Designing a minibinder against a fluke gamma-SNAP

The target was gamma-soluble NSF attachment protein (gamma-SNAP) from the lung fluke Paragonimus westermani, possibly just one domain of it. The site was a mostly helical surface near the C-terminal end of the sequence shown.

Target sequence: MGSVPEDVAELTCKAEKCLKTSFLKRTPDYNGAVEYYTKAALLCRNAKRLDASVELYQKVAELHFKLGSYFYCAKNYETAALIYKDLEQYEQMANLITKAGDLLRKAGSPDSAAYVYERAAK

Starting binder, 67 residues: SKDEKELAAAKQLKSELIKYLQALEEDDNPENDDAYRTLKKALRAIERLIREAQEREDDEDDDDDDQ

Here is the predicted structure of the unmutated complex.
Amino acid sequence: MGSVPEDVAELTCKAEKCLKTSFLKRTPDYNGAVEYYTKAALLCRNAKRLDASVELYQKVAELHFKLGSYFYCAKNYETAALIYKDLEQYEQMANLITKAGDLLRKAGSPDSAAYVYERAAK
Amino acid sequence: SKDEKELAAAKQLKSELIKYLQALEEDDNPENDDAYRTLKKALRAIERLIREAQEREDDEDDDDDDQ
């Protein structure tokens, strides 16, 4: 159960099914995909599979961007940046922090953007 | 090394913070006052991290007292 990839693979598969379209489903179910990818990312993070977790959080951020949920998009970029810090990939961390801050600034939330930078400095 | 890469990332973030602070100063928009103060706090924290890391590497200026 713990390290068994079945939980993560199952969640990823469900997320991918949410994004598929058909004659009955003309638009992807971005909200459903967000829920499944987020759960998979957390499971990977808790299992210390940080490479997989950081990619999944970035997928979640991209889905929120497509939904127009820019606040949650930035939040997931910030979460991925913290995982890059744990992986000692500091250049990629800084890039995601900057992307999150720029996104929040352009979305009209300069206070939130400032807090992203403040949290990263700690 | 880990510390050297972290220092480089901190310097990159400092550069971005300075750009953002300058943009807020040019706008002179009172609605941005809270963001400005928070960014100044973030800048001080990053500058402290950079200074502390540099002091551990090159804190030798006091040794040149000639005695």

Every structure and binding outcome here came from computation, and nothing was measured. The starting binder could not be placed reliably on the target. Each round altered the best design so far, called the working design, and was judged against it.

1. Leu49→Gln, in the binder's second helix, was predicted to strengthen binding greatly. The binder now settled onto the target, with Gln49 just grazing target Ala121. A polar amide may suit this spot better than a hydrophobic side chain, although so light a contact hardly explained the size of the gain. The change entered the working design.

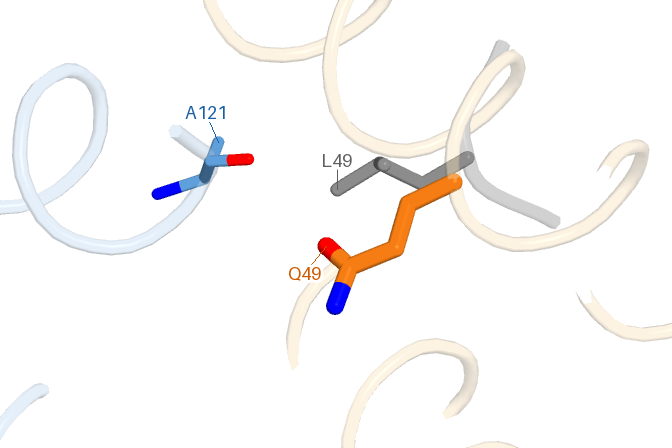
Leu49→Gln beside target Ala121, with the old side chain gray, the new one orange and target residues blue. Throughout, dashed lines are the polar contacts of just the one model drawn; only those that persist from model to model count as bonds in the text.

2. Glu16→Ala and Tyr20→Phe, both in the first helix, were together predicted to impair binding. Position 16 exchanged its contact with target Thr98 for one with Tyr117. Phe20 kept the tyrosine's contacts with target Arg105, Ala113 and Tyr117 and lay against Pro110, but had no hydroxyl to hydrogen-bond to that proline's backbone. This round could not separate the changes, and both were dropped.

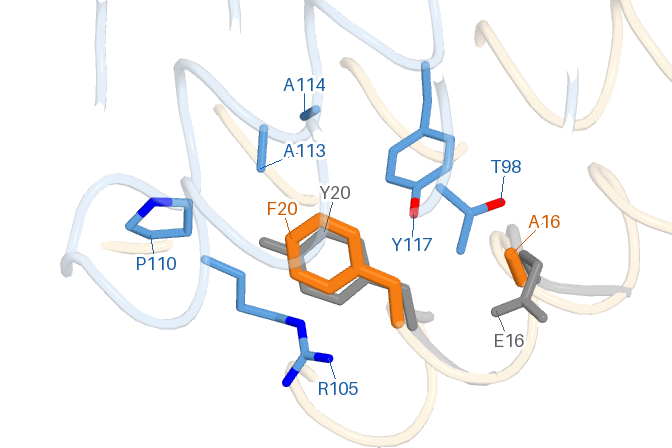
Glu16→Ala and Tyr20→Phe with target Thr98, Arg105, Pro110, Ala113, Ala114 and Tyr117.

3. Glu16→Ala alone was predicted to weaken binding. Again the alanine met target Tyr117 instead of Thr98, and binder Ala45 also lost contact with target Ala121. The longer glutamate probably covered surface that a methyl group could not reach, which may account for the previous result too. Glu16 stayed.

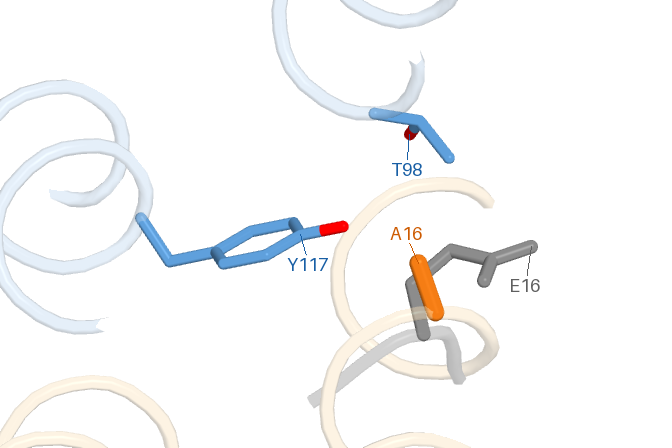
Glu16→Ala with target Thr98 and Tyr117.

4. Asn32→Val, in the loop between the binder's helices, was predicted to impair binding severely. Asparagine had only brushed target Pro110, yet with valine the binder had no reliable placement. The contacts did not explain this, though a side chain branched at its beta carbon may have strained the loop. The change was discarded.

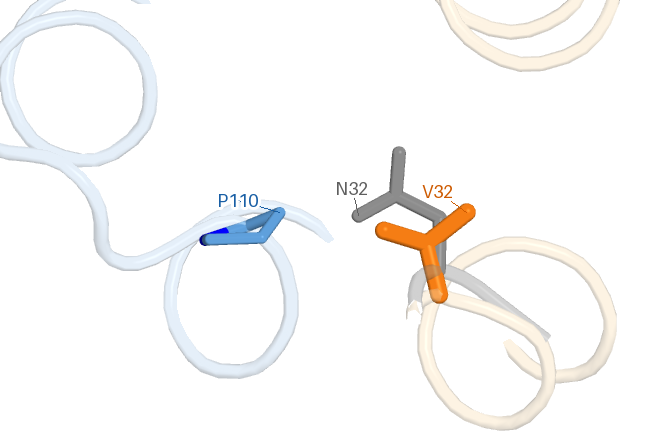
Asn32→Val near target Pro110.

5. With Ala10→Tyr, in the first helix, predicted binding improved greatly. Alanine had made no consistent contact, whereas tyrosine reached target Met93, a good partner for an aromatic ring. Binder Leu13 and Glu16 gained contact with target Tyr117 as Tyr20 and Leu39 lost it, and Tyr20 came to rest on Pro110. The ring seemed to fill unused space and adjust the binder's seating. Tyr10 was kept.

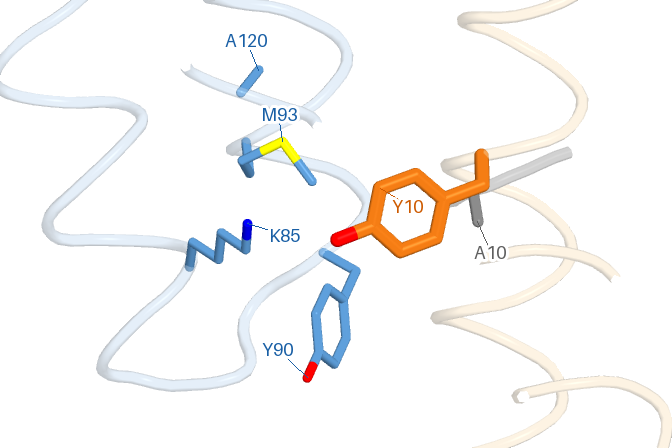
Ala10→Tyr with target Lys85, Tyr90, Met93 and Ala120.

6. Ala42→Glu, in the second helix, was predicted to weaken binding sharply. Alanine had nestled against target Tyr117 and Glu118, and with glutamate no dependable complex emerged. The likely causes were crowding and a negative charge forced next to Glu118. Ala42 was retained.

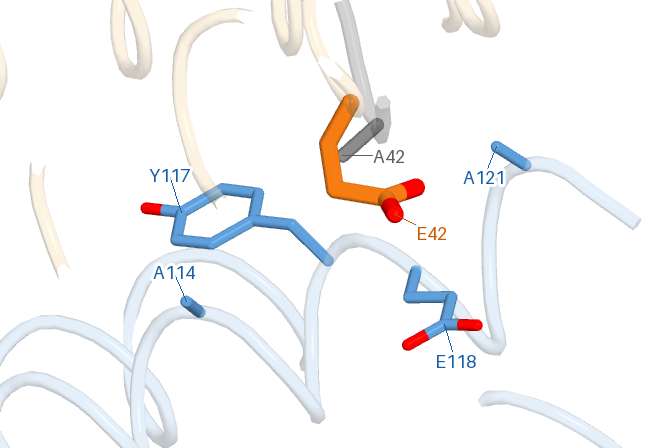
Ala42→Glu with target Ala114, Tyr117, Glu118 and Ala121.

7. Ala9→Tyr and Gln12→Lys, in the first helix, left predicted binding about the same. Tyr9 kept alanine's contact with target Tyr90, added Met93 and Ala94, and hydrogen-bonded to the backbone of Ala120. Lys12 touched target Ala94 but gave up glutamine's hydrogen bond to Asn95. Among other shifts, binder Tyr10 lost Met93, and Gln49 lost a hydrogen bond to the backbone of target Ala121. Gains and losses apparently cancelled, and neither change was kept.

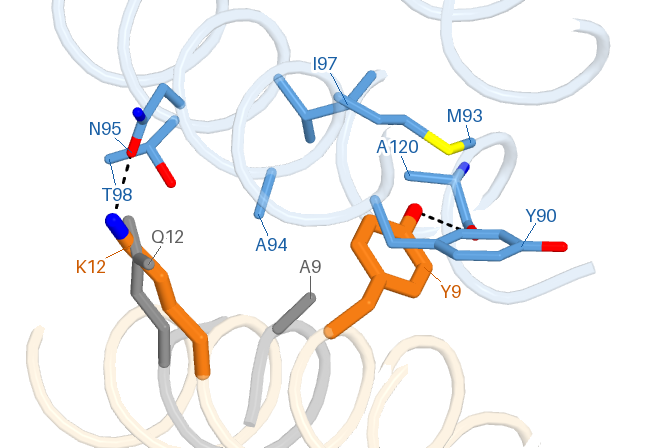
Ala9→Tyr and Gln12→Lys with target Tyr90, Met93, Ala94, Asn95, Ile97, Thr98 and Ala120.

8. Tyr20→Phe, this time alone, was predicted to improve binding. The ring still lay against target Arg105, Pro110 and Ala113 and now reached Tyr117 as well, while the hydrogen bond to the Pro110 backbone disappeared. Nonpolar fit evidently mattered more here than the hydroxyl. This pointed to Glu16→Ala as the liability in round 2, although the working design had since acquired Tyr10. Phe20 was carried forward.

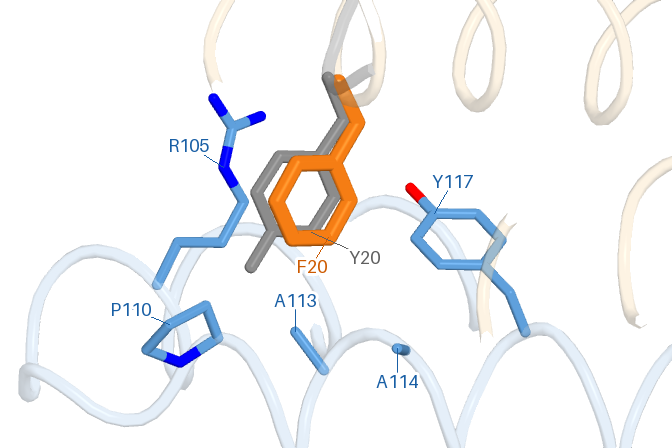
Tyr20→Phe with target Arg105, Pro110, Ala113, Ala114 and Tyr117.

9. Leu17→Ala in the first helix and Asn32→Tyr in the loop were jointly predicted to strengthen binding. Ala17 touched target Tyr117 as leucine had, and Tyr32 turned a glancing contact with Pro110 into a full one. Binder Phe20 gained target Ala114, while binder Ile46 lost Ala121. Aromatic rings stack well on proline, which valine could not offer, and the smaller Ala17 may have let the helix sit closer. Neither could be credited separately, and both were adopted.

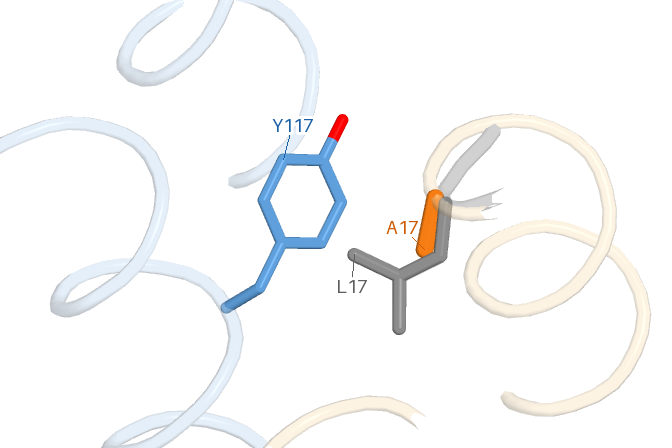
Leu17→Ala beside target Tyr117.

10. Leu13→Ala, in the first helix, was predicted to impair binding drastically. Leucine had filled a hydrophobic patch formed by target Met93, Ala94, Ile97 and Tyr117, and with alanine the binder could no longer be positioned with confidence. Shortening the side chain probably hollowed out the core of the interface. Leu13 stayed.

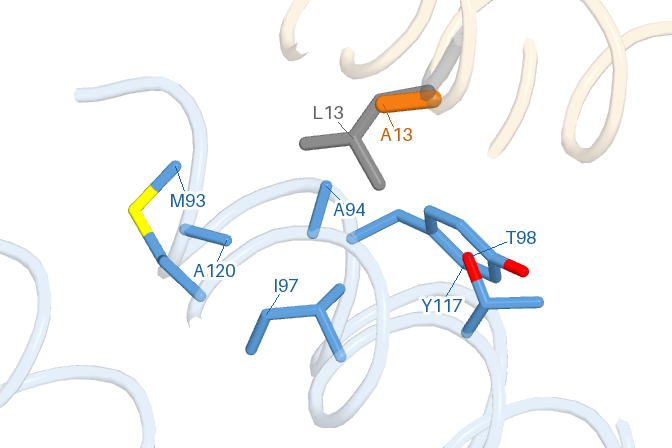
Leu13→Ala with target Met93, Ala94, Ile97, Thr98, Tyr117 and Ala120.

11. Ala35→Leu and Leu39→Ile, in the second helix, weakened predicted binding. Leu35 still touched target Pro110 and Asp111, but the hydrogen bond from its backbone to Asp111 was gone. Ile39 kept target Ala114 and lost Tyr117. Binder Lys41 gained target Glu118, while Ala17 and Tyr32 parted from Tyr117 and Pro110, respectively. Either extra bulk at 35 or altered branching at 39 could have spoiled the fit, and both changes were rejected.

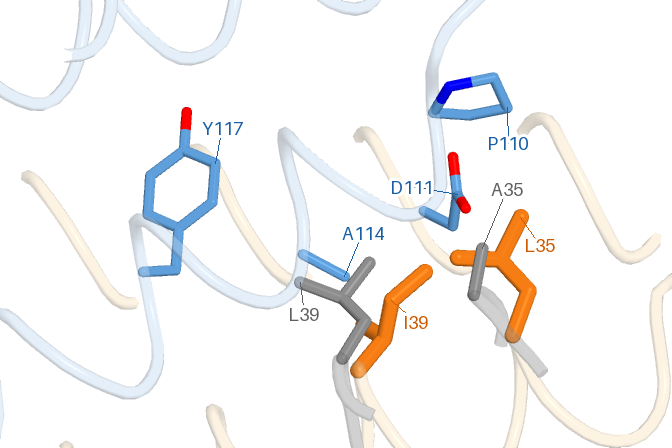
Ala35→Leu and Leu39→Ile with target Pro110, Asp111, Ala114 and Tyr117.

12. Asp65→Glu, in the binder's acidic tail, made no appreciable difference to predicted binding. Neither residue held a lasting contact with the target, so a longer side chain of the same charge presumably had nothing to act on. The working design kept Asp65.

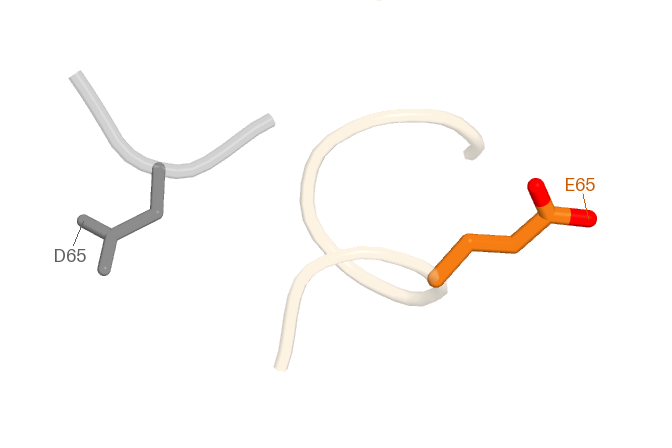
Asp65→Glu, with the old binder overlaid on the new pose and no target residue near enough to draw.

13. Ala35→Glu was predicted to impair binding. Glutamate remained against target Pro110 and Asp111, but lost the backbone hydrogen bond and brought its negative charge close to the aspartate's. Since that bond had also vanished in the Leu35 design, size may have been a problem in addition to repulsion. Ala35 was retained.

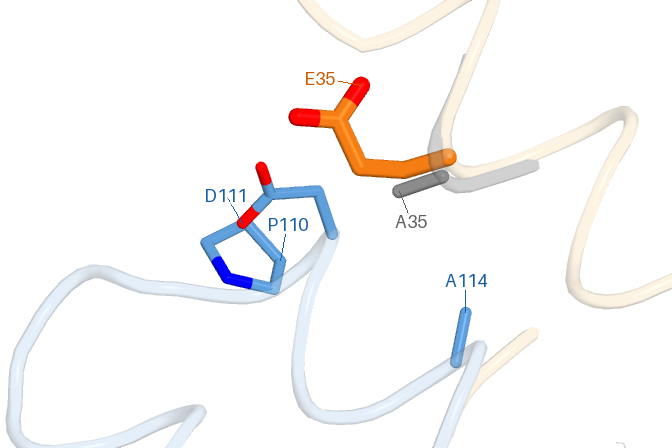
Ala35→Glu with target Pro110, Asp111 and Ala114.

14. Leu24→Glu, in the first helix, was predicted to weaken binding. Both side chains only skimmed target Pro110, but binder Tyr32 lost its hold on that proline, and binder Asp34 came near the like-charged target Asp111. The effect therefore looked indirect, as though leucine had supported the neighboring loop. The change was dropped.

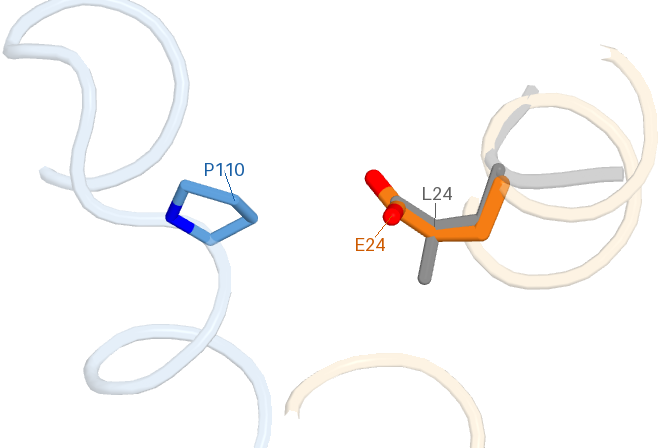
Leu24→Glu near target Pro110.

15. After Lys41→Arg, in the second helix, predicted binding was essentially unchanged. Lysine had scarcely reached target Glu118, whereas arginine lay against it and formed a salt bridge. Exposed ion pairs often gain little, because water already solvates both charges, and that may have applied here. Lys41 stayed.

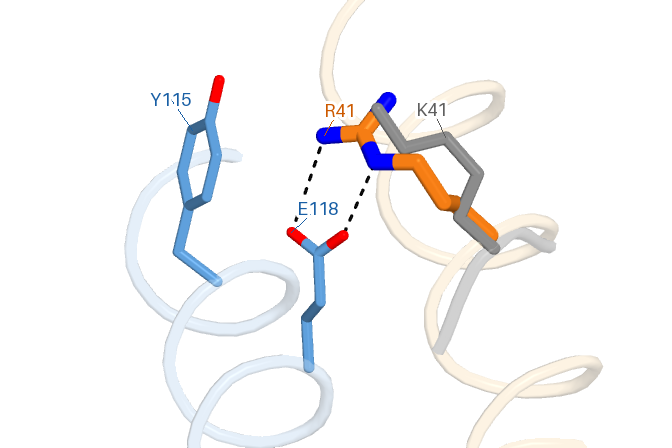
Lys41→Arg with target Tyr115 and Glu118.

16. Ala45→Leu, also in the second helix, was predicted neither to improve nor to impair binding noticeably. Leucine made fuller contact with target Ala121 than alanine had, and binder Lys41 moved onto target Glu118. This edge of the interface seemed to tolerate bulk without rewarding it. The change was not adopted.

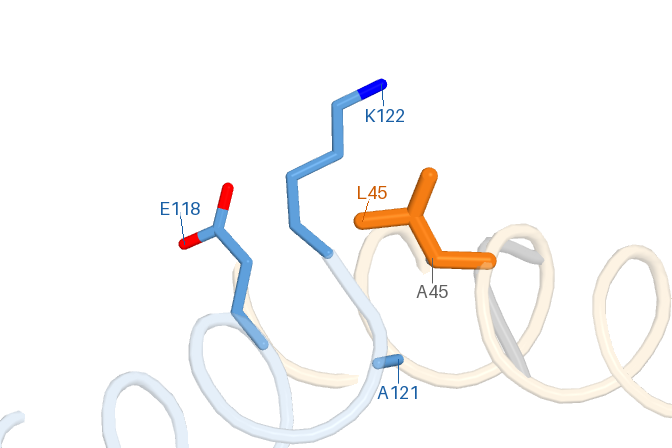
Ala45→Leu with target Glu118, Ala121 and Lys122.

The best design overall came from round 9 and carried Ala10→Tyr, Leu17→Ala, Tyr20→Phe, Asn32→Tyr and Leu49→Gln. It was predicted to bind far more strongly than the starting binder, with a confidently modelled interface.

Final sequence: SKDEKELAAYKQLKSEAIKFLQALEEDDNPEYDDAYRTLKKALRAIERQIREAQEREDDEDDDDDDQ

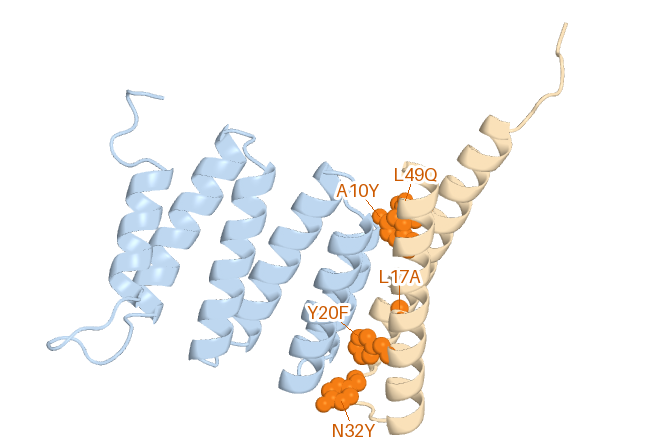
The final complex, with the target pale blue, the binder pale orange and side chains that differ from the start as orange spheres.

The predictions favored a nonpolar core around target Tyr117. On the binder's first helix, this meant a leucine-sized side chain at 13 for the patch around target Met93 and Ile97, and phenylalanine at 20 for the surface around Pro110 and Ala113. Tyrosine suited position 10, where in the final model it covered target Met93 and hydrogen-bonded to Lys85 and the Ala120 backbone. Ala17 and Tyr32 were favored as a pair, and binder Leu39 lay against target Ala114 and Tyr117.

Polar binder residues bordered this core. Glu16 was preferred to alanine beside target Thr98, and Gln49 to leucine beside Ala121, to whose backbone it hydrogen-bonded. The final model also paired binder Lys2 with target Glu88 and binder Gln12 with target Asn95, although neither was tested alone.

Alanine was favored at binder positions 35 and 42, where the second helix ran close to target Asp111 and Glu118. The predictions argued against larger, acidic side chains there, and against shortening Leu13 or Glu16, valine at 32 and glutamate at 24. Extra contacts at 41 and 45 brought no predicted benefit.